# A minibinder on the strand edge of a thioesterase-like domain

An arginine projects from a target helix beside an exposed β-strand, placing a positive charge next to a row of backbone hydrogen-bonding groups. The target is a fluoroacetyl-CoA-specific thioesterase-like domain-containing protein, and its partner is a 93-residue minibinder. All structures and binding outcomes here are computational estimates, and none has been measured.

Target sequence: MTELMGRAGEILHTVTPSDLATHWNNDIPVLATPILLWLSELAAMRALEDLLPTTAMTLGIAHDSRHLAPTPLGFTISVSARVKAVTGKYVTFDVKATDGFEVILSGTHTRAIIEREKFEERVADKSTGARP

Starting binder: LPRPTQIRVVAGLNFKTNIVTVTLDIYLDDGSTAKAKIRENRDSVLDRTRSKTVRDTAGRPVTLSIRARGDDLNVTVTYAGRDYRFPFDLSRR

Modelled complex:
């Protein structure tokens, strides 16, 4: 548990046309909120990557963050995730993003550490219509 | 020279072993990539820089550098004469 504390990831990402809200069925040519959430998950997932046994993985379960400001095409953004708390199988990250002018995302993201085989069995059972 | 489209840096401190681990993945606009990792005792990088240079898939150098000061870890990625800086907080809080 103490080994997870102090883990962090940061991603510098240059905004491309496919990241814009216009690509995501909006008519405003600014960075789409789902891209920030995706990068938050990537930073968080990568921060834990080397600490997990091969039988384990993490899955995103919650976001509690706000998209605070717009970012145009071609800007380089920074998205960070830092372990804030560990409770049982749950890891909560502080997440923050900037576009070089201001903070554009702030909040938390929670991931669950799970056993891969058991989770895959649950998914397979649902695909066949089996109920627990 | 190509420019980075994404730079991913992960940092952490193992409080039991006092080992800092920093991992780099860099993606360039010509499709080339590089990976690097540094593992060092935190004390060996306290007010001291540890650097590692790797080559991207096109043979160009990428340098990963780390330096700790107190609870701050400063990570620098150097490529094509440019520095990209990533500050991390190694505290328990």
């Amino acid at each position: 548990m103490t080994e997870l504390m102090g883990r962090a990831g940061e991603i510098l990402h240059t905004v491309t046309p496919s990241d814009l809200a216009t690509h995501w069925n909006n008519d405003i040519p600014v960075l789409a909120t789902p891209i920030l959430l995706w990068l938050s998950e990537l930073a968080a997932m990568r921060a834990l990557e080397d600490l997990l046994p091969t039988t384990a993985m993490t899955l995103g379960i919650a976001h509690d963050s706000r998209h605070l400001a717009p970012t145009p095409l071609g800007f380089t953004i920074s998205v960070s995730a830092r372990v804030k708390a560990v409770t049982g199988k749950y890891v909560t990250f502080d997440v923050k993003a900037t576009d070089g002018f201001e903070v554009i995302l702030s909040g938390t993201h929670t991931r669950a550490i799970i056993e891969r085989e058991k989770f895959e069995e649950r998914v397979a059972d649902k695909s066949t219509g089996a109920r627990p | 020279l190509p420019r980075p489209t994404q730079i991913r840096v992960v940092a952490g401190l193992n409080f039991k072993t006092n080992i800092v681990t920093v991992t780099l993945d860099i993606y360039l606009d010509d499709g080339s990539t590089a990976k690097a990792k540094i593992r060092e005792n935190r004390d060996s990088v306290l007010d001291r820089t540890r650097s590692k240079t790797v080559r991207d898939t096109a043979g160009r150098p990428v340098t990963l550098s780390i330096r700790a000061r107190g609870d701050d870890l400063n990570v620098t990625v150097t490529y094509a004469g440019r520095d990209y800086r990533f500050p991390f907080d190694l505290s328990r809080r």

The binder's first strand pairs with the target's backbone from A8 to T14, while its seventh strand lays aromatic side chains over that edge. Below, residues belong to the binder unless marked as the target's. Each candidate is compared with the parent sequence, the best design so far, which is replaced only where stated.

## The seventh strand and an outlying loop

Q: P87 only grazes target E10. Does P87T strengthen or weaken the complex?

A: It strengthens the predicted complex greatly and enters the parent sequence. T87 makes no lasting target contact. Unlike proline, threonine has a backbone NH and suits a strand, so it may steady neighbouring F86 and F88.

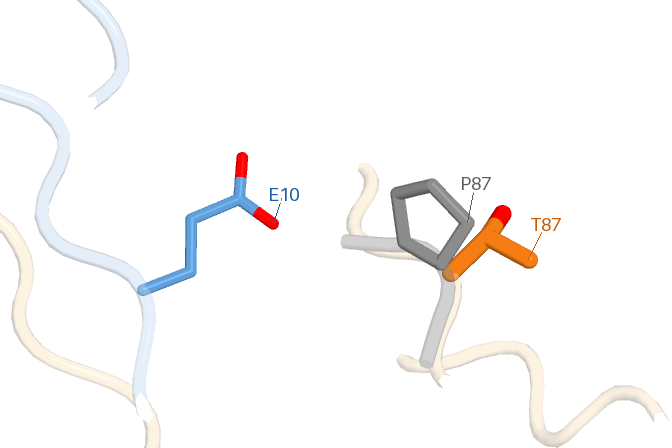
P87T near target E10, with the old side chain gray, the new one orange and the target blue. The close-ups each come from a single predicted structure, whose polar contacts are dashed; only those that persist from model to model count as bonds in the text.

Q: D47 sits in a loop with no stable target contact. What does D47G do to affinity?

A: It raises predicted affinity sharply and is carried forward. G47 makes no stable contact either, and F15 loses its packing on target G6. The contacts do not explain the gain, though glycine may ease the loop's turn.

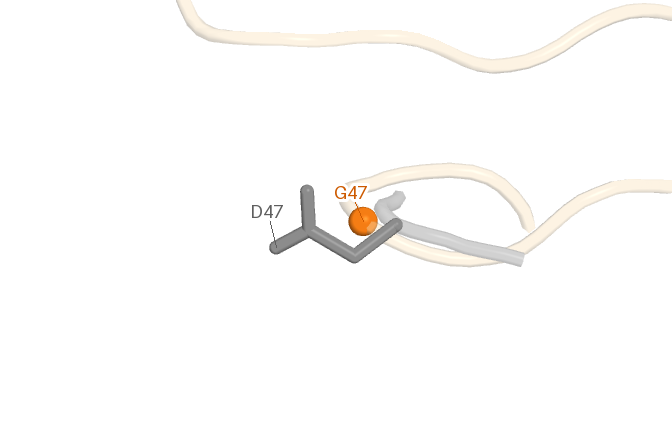
D47G, with no target residue close enough to draw.

## The aromatic patch, first strand and tail

Q: N14, on the first strand, hydrogen-bonds to target E3, and F86 rests on target E10 and L12. Would N14D+F86Q be a gain or a loss for binding?

A: A large predicted loss. Q86 keeps both contacts, but D14 scarcely reaches target E3. Repulsion between the acids or removal of the ring could be responsible.

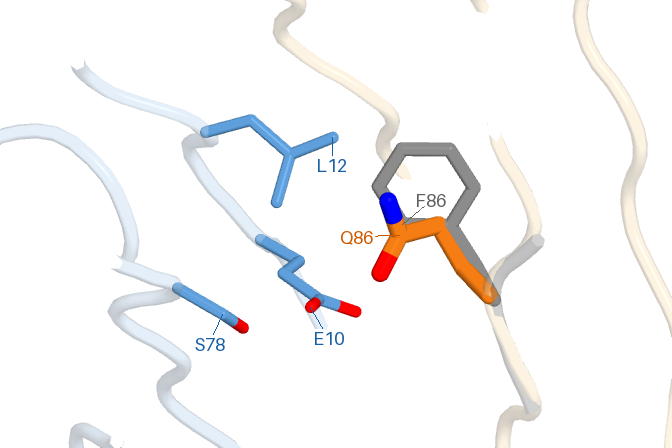
F86Q with target E10, L12 and S78.

Q: Does F86R, replacing that same ring over target E10 and L12, improve binding, or is it a liability?

A: It is a serious liability in the model. R86 keeps both contacts and adds a salt bridge to target E10, but Y84 leaves target L12 and F88 leaves target G9. A charge pair apparently cannot replace an intact aromatic patch.

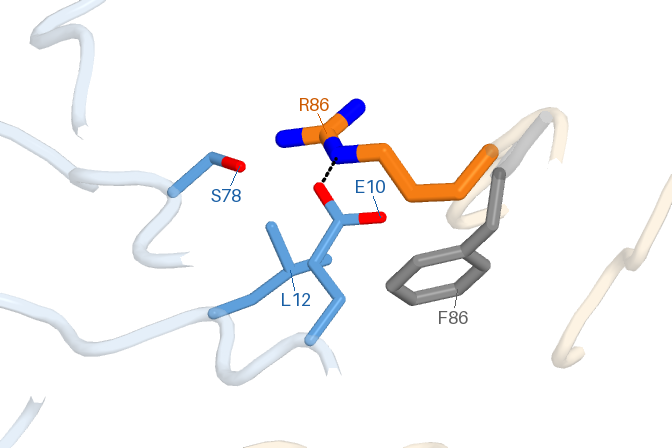
F86R with target E10, L12 and S78.

Q: The terminal R93 makes a backbone hydrogen bond to target R82. Is R93M worth pursuing for binding?

A: No, it is predicted to bind far worse. The candidate cannot be placed reliably on the target, so the cause remains unclear.

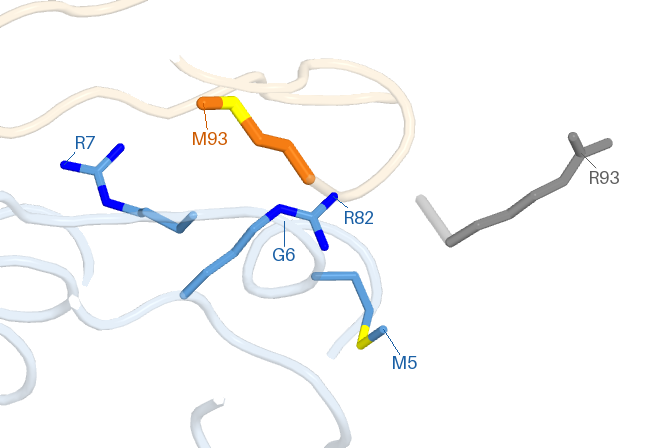
R93M laid onto the parent's pose, with target M5, G6, R7 and R82.

Q: I7 pairs with target L12's backbone and packs against it, while N14 hydrogen-bonds to target E3. Does I7V+N14D strengthen or weaken the complex?

A: It weakens the modelled complex greatly. V7 keeps the backbone bond but loses the packing, and D14 has no stable contact. Either loss could matter.

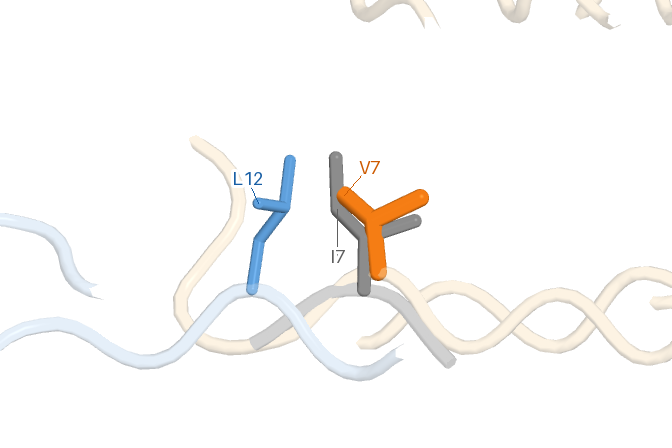
I7V beside target L12.

## In and around the paired strands

Q: Neither I26, on the second strand, nor the loop residue R42 steadily touches the target. What does I26L+R42W do to affinity?

A: It leaves predicted affinity about the same. Neither new residue engages the target, which may explain why. Elsewhere, L13 gains backbone pairing with target G6 and F15 meets target M5 and G6, without evident benefit.

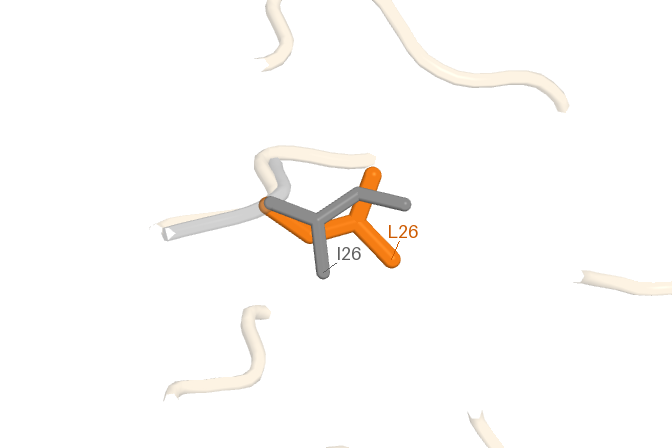
I26L, with no target residue near enough to show.

Q: N14 bonds to target E3, and F86 covers target E10 and L12. Would N14Y+F86H be a gain or a loss?

A: A large loss in computed binding. Y14 trades the hydrogen bond for packing against target E3, R7 and L51, while H86 retains only target L12. The smaller, more polar ring may cover the strand poorly, but the two effects cannot be separated.

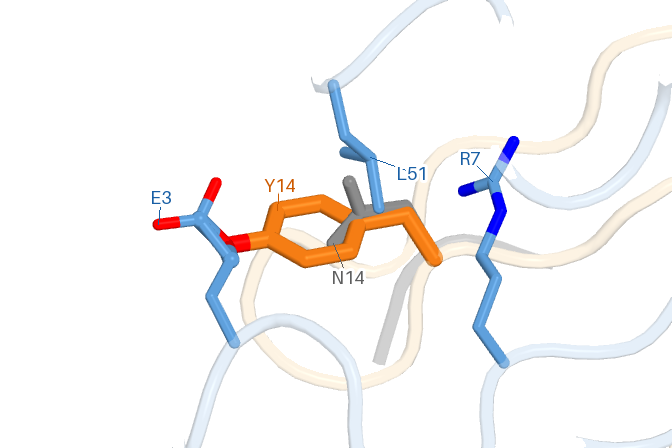
N14Y with target E3, R7 and L51, the old binder laid onto the new pose.

Q: R8, on the first strand, lies against target I11 and L42, near the like charge of target R46. Does R8K improve binding, or is it a liability?

A: It is a major predicted liability, and no dependable pose emerges. Lysine may preserve the repulsion while packing less well, but there are no contacts to confirm this.

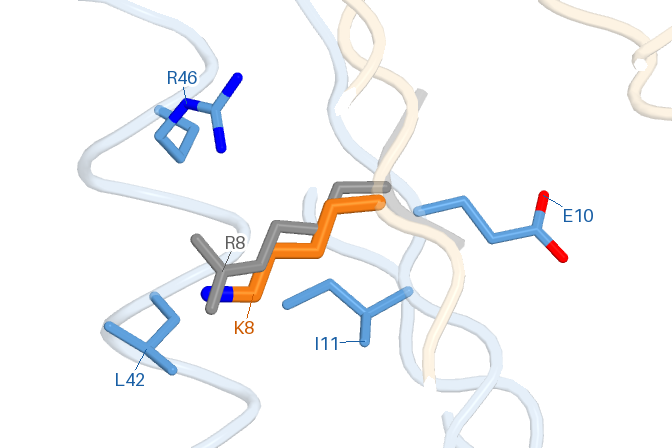
R8K with target E10, I11, L42 and R46.

Q: N14 supplies a hydrogen bond to target E3. Is N14T worth pursuing?

A: No, it is expected to bind worse. T14 has no lasting target contact, probably because its shorter side chain cannot make asparagine's bond.

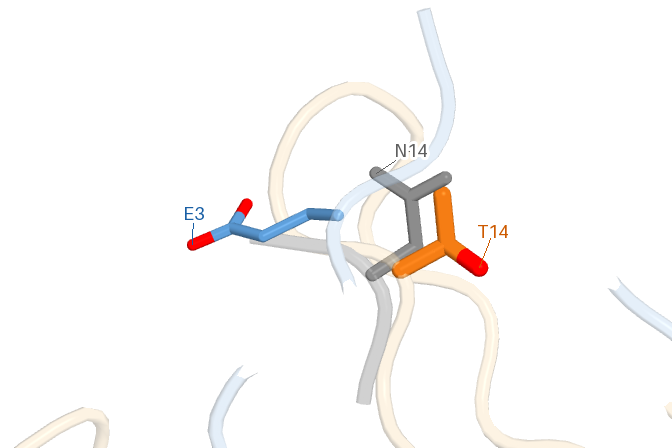
N14T near target E3.

Q: F86 spans target E10 and L12. Does F86N strengthen or weaken the complex?

A: It weakens the predicted complex severely. N86 touches only target E10, and T23 loses a hydrogen bond to target D50. New packing by R8 on target R46 and F15 on target M5 and G6 does not compensate. Position 86 seems to need a large nonpolar face.

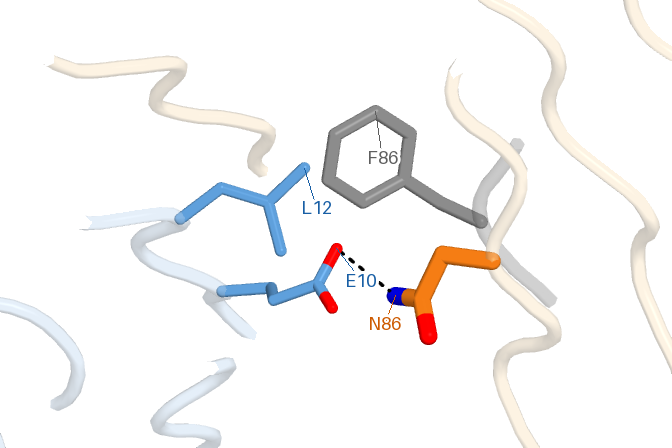
F86N with target E10 and L12.

Q: I7 meets target L12 through both backbone pairing and packing. What does I7T do to affinity?

A: It reduces computed affinity steeply. Like valine, threonine keeps the backbone bond and loses the packing. Both suit strands, so isoleucine's longer nonpolar reach is probably what counts.

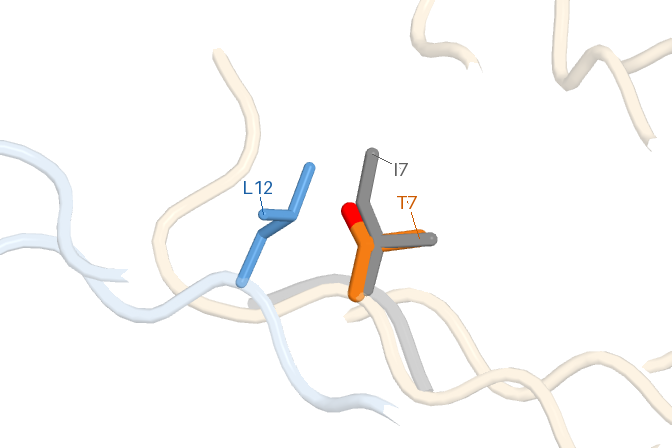
I7T beside target L12.

## The helix face and the tail

Q: R8 contacts target I11 and L42 near target R46, and V10 rests on target R46 and A47. Would R8I+V10S be a gain or a loss?

A: A gain in predicted binding, and both changes enter the parent sequence. I8 packs against target I11 and R46, while S10 only brushes the target. The hydrogen bonds from N14 to target E3 and T23 to target D50 disappear. Relief of charge repulsion is plausible, although neither change is tested alone.

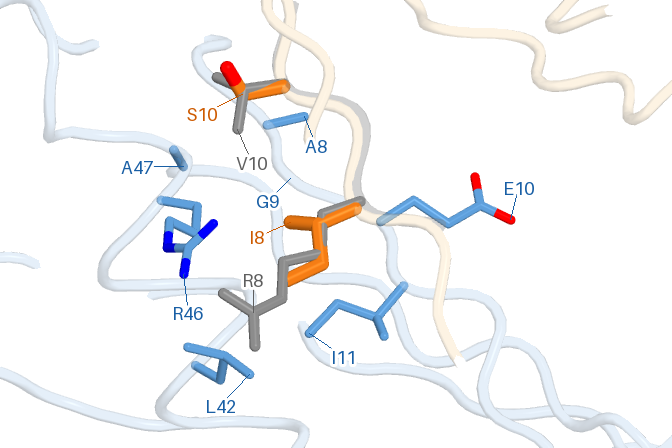
R8I+V10S with target residues including I11, L42, R46 and A47.

Q: K37, on the third strand, forms a salt bridge with target D50. Does K37H improve binding, or is it a liability?

A: Neither; it is about neutral in the model. H37 loses the bridge, suggesting that this charge pair contributes little.

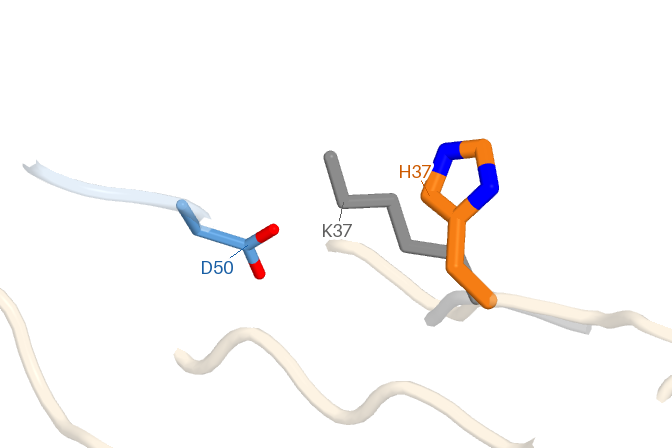
K37H near target D50.

Q: R92, in the tail, leans on target M5. Is R92K worth pursuing?

A: Not for binding, which is predicted to be essentially unchanged. K92 still meets target M5, presumably because either long side chain can supply that packing.

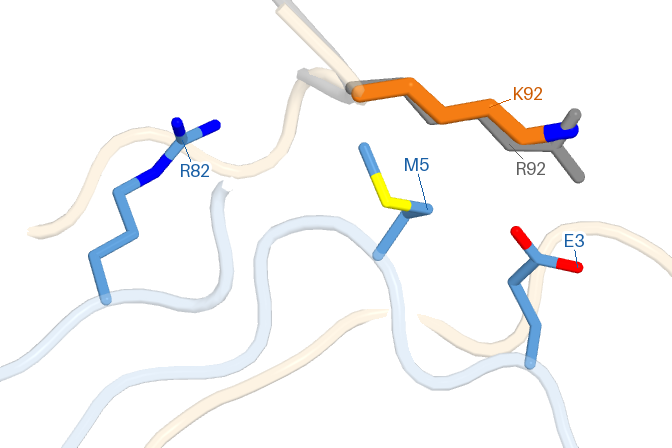
R92K with target E3, M5 and R82.

## The first strand and its neighbours

Q: A11 pairs with the backbone of target A8. Does A11L strengthen or weaken the complex?

A: It weakens the computed complex greatly. The binder adopts a different pose, with its L11 pairing to target E10 instead. Leucine probably does not fit in the original alignment.

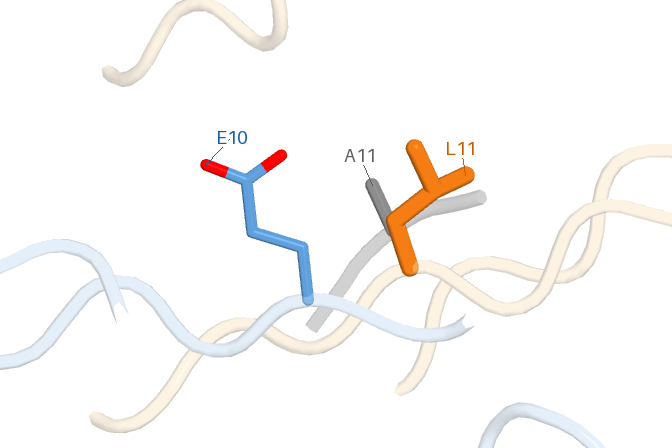
A11L with target E10, the old binder laid onto the new pose.

Q: I8 touches target I11 and R46, and D25, on the second strand, forms a salt bridge with that arginine. What does I8Y+D25E do to affinity?

A: It reduces predicted affinity. Y8 adds contact with target L42, and E25 keeps the bridge but approaches target E49. S10, T23 and L24 gain contacts with target R46, while Q6 loses target I11. Acid repulsion or tyrosine's bulk may outweigh the additions.

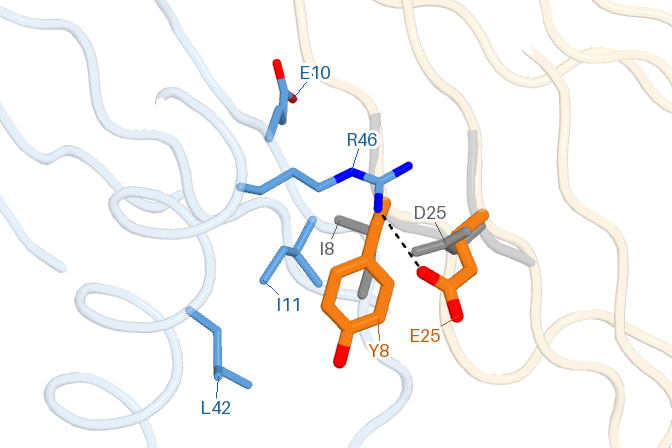
I8Y+D25E with target E10, I11, L42 and R46.

Q: S10 lightly brushes target A8, G9, R46 and A47. Would S10K be a gain or a loss?

A: A large loss in modelled binding. K10 packs against target R46 and E49, bonds to the latter's backbone, and forms salt bridges with target E49 and D50. These contacts do not explain the result, but confining a long cation beside target R46 may be costly.

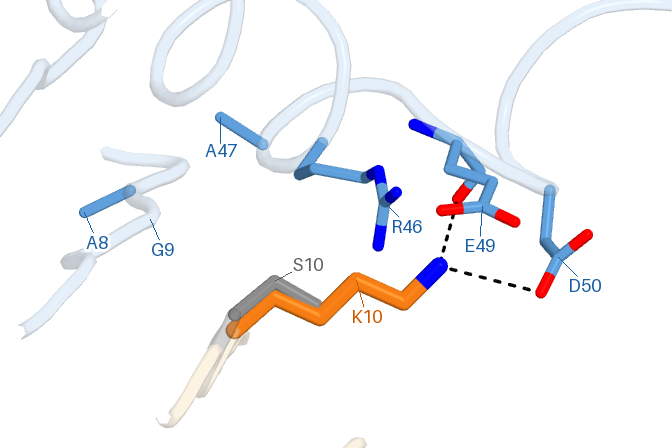
S10K with target A8, G9, R46, A47, E49 and D50.

Q: V9 pairs with target E10's backbone, and Y84, on the seventh strand, rests on target L12. Does V9W+Y84I improve binding, or is it a liability?

A: It is a heavy predicted liability. W9 keeps the pairing and adds packing and a hydrogen bond with target E10. However, I84 hardly reaches target L12, and F88 shifts from target G9 and E10 toward target G6. Either change could be disturbing the aromatic patch.

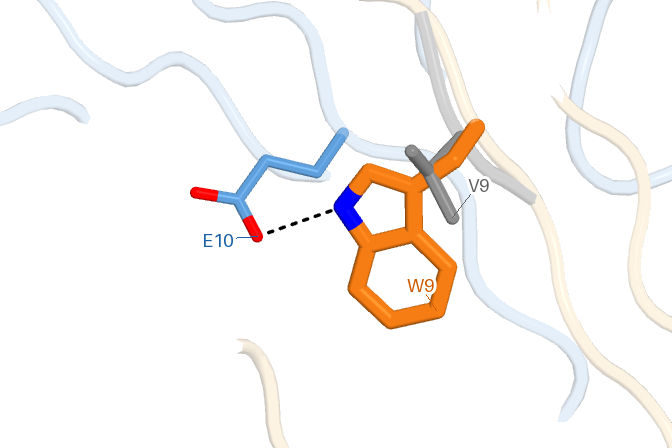
V9W beside target E10.

## The whole interface

The best design carries P87T+D47G+R8I+V10S. It is predicted to bind far better than the start, with a confidently modelled interface.

Final binder: LPRPTQIIVSAGLNFKTNIVTVTLDIYLDDGSTAKAKIRENRDSVLGRTRSKTVRDTAGRPVTLSIRARGDDLNVTVTYAGRDYRFTFDLSRR

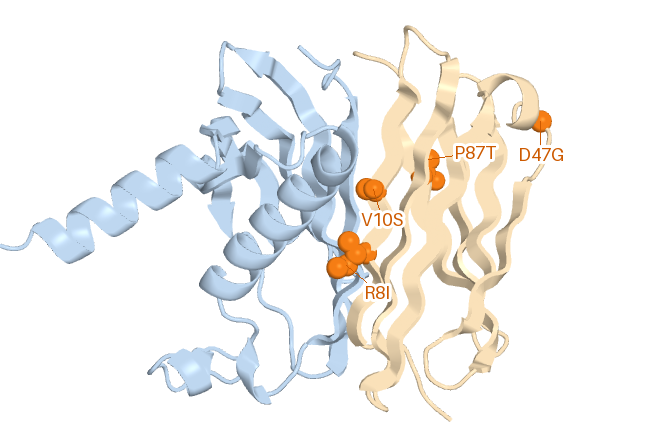
The final complex, with the target pale blue, the binder pale orange and side chains that differ from the start as orange spheres.

The predictions favor a binder that pairs positions 5, 7, 9 and 11 with the backbone of target T14, L12, E10 and A8. They prefer isoleucine at 7, a small alanine at 11, and aromatic cover from Y84, F86 and F88, with the clearest evidence for F86. Threonine at 87 and glycine at 47 appear to help indirectly.

Near target R46, they favor nonpolar I8 together with small S10, while D25 supplies a salt bridge. The tail holds target R82 through D89, S91 and R93, and fares better with arginine than methionine at its end. Positions 37 and 92 tolerate the changes tried, and asparagine is preferred at 14 where it reaches target E3.

The predictions argue against lysine at 8 or 10, bulk at 11, a shorter side chain at 7 and polar replacements at 86, even when a change brings a new salt bridge.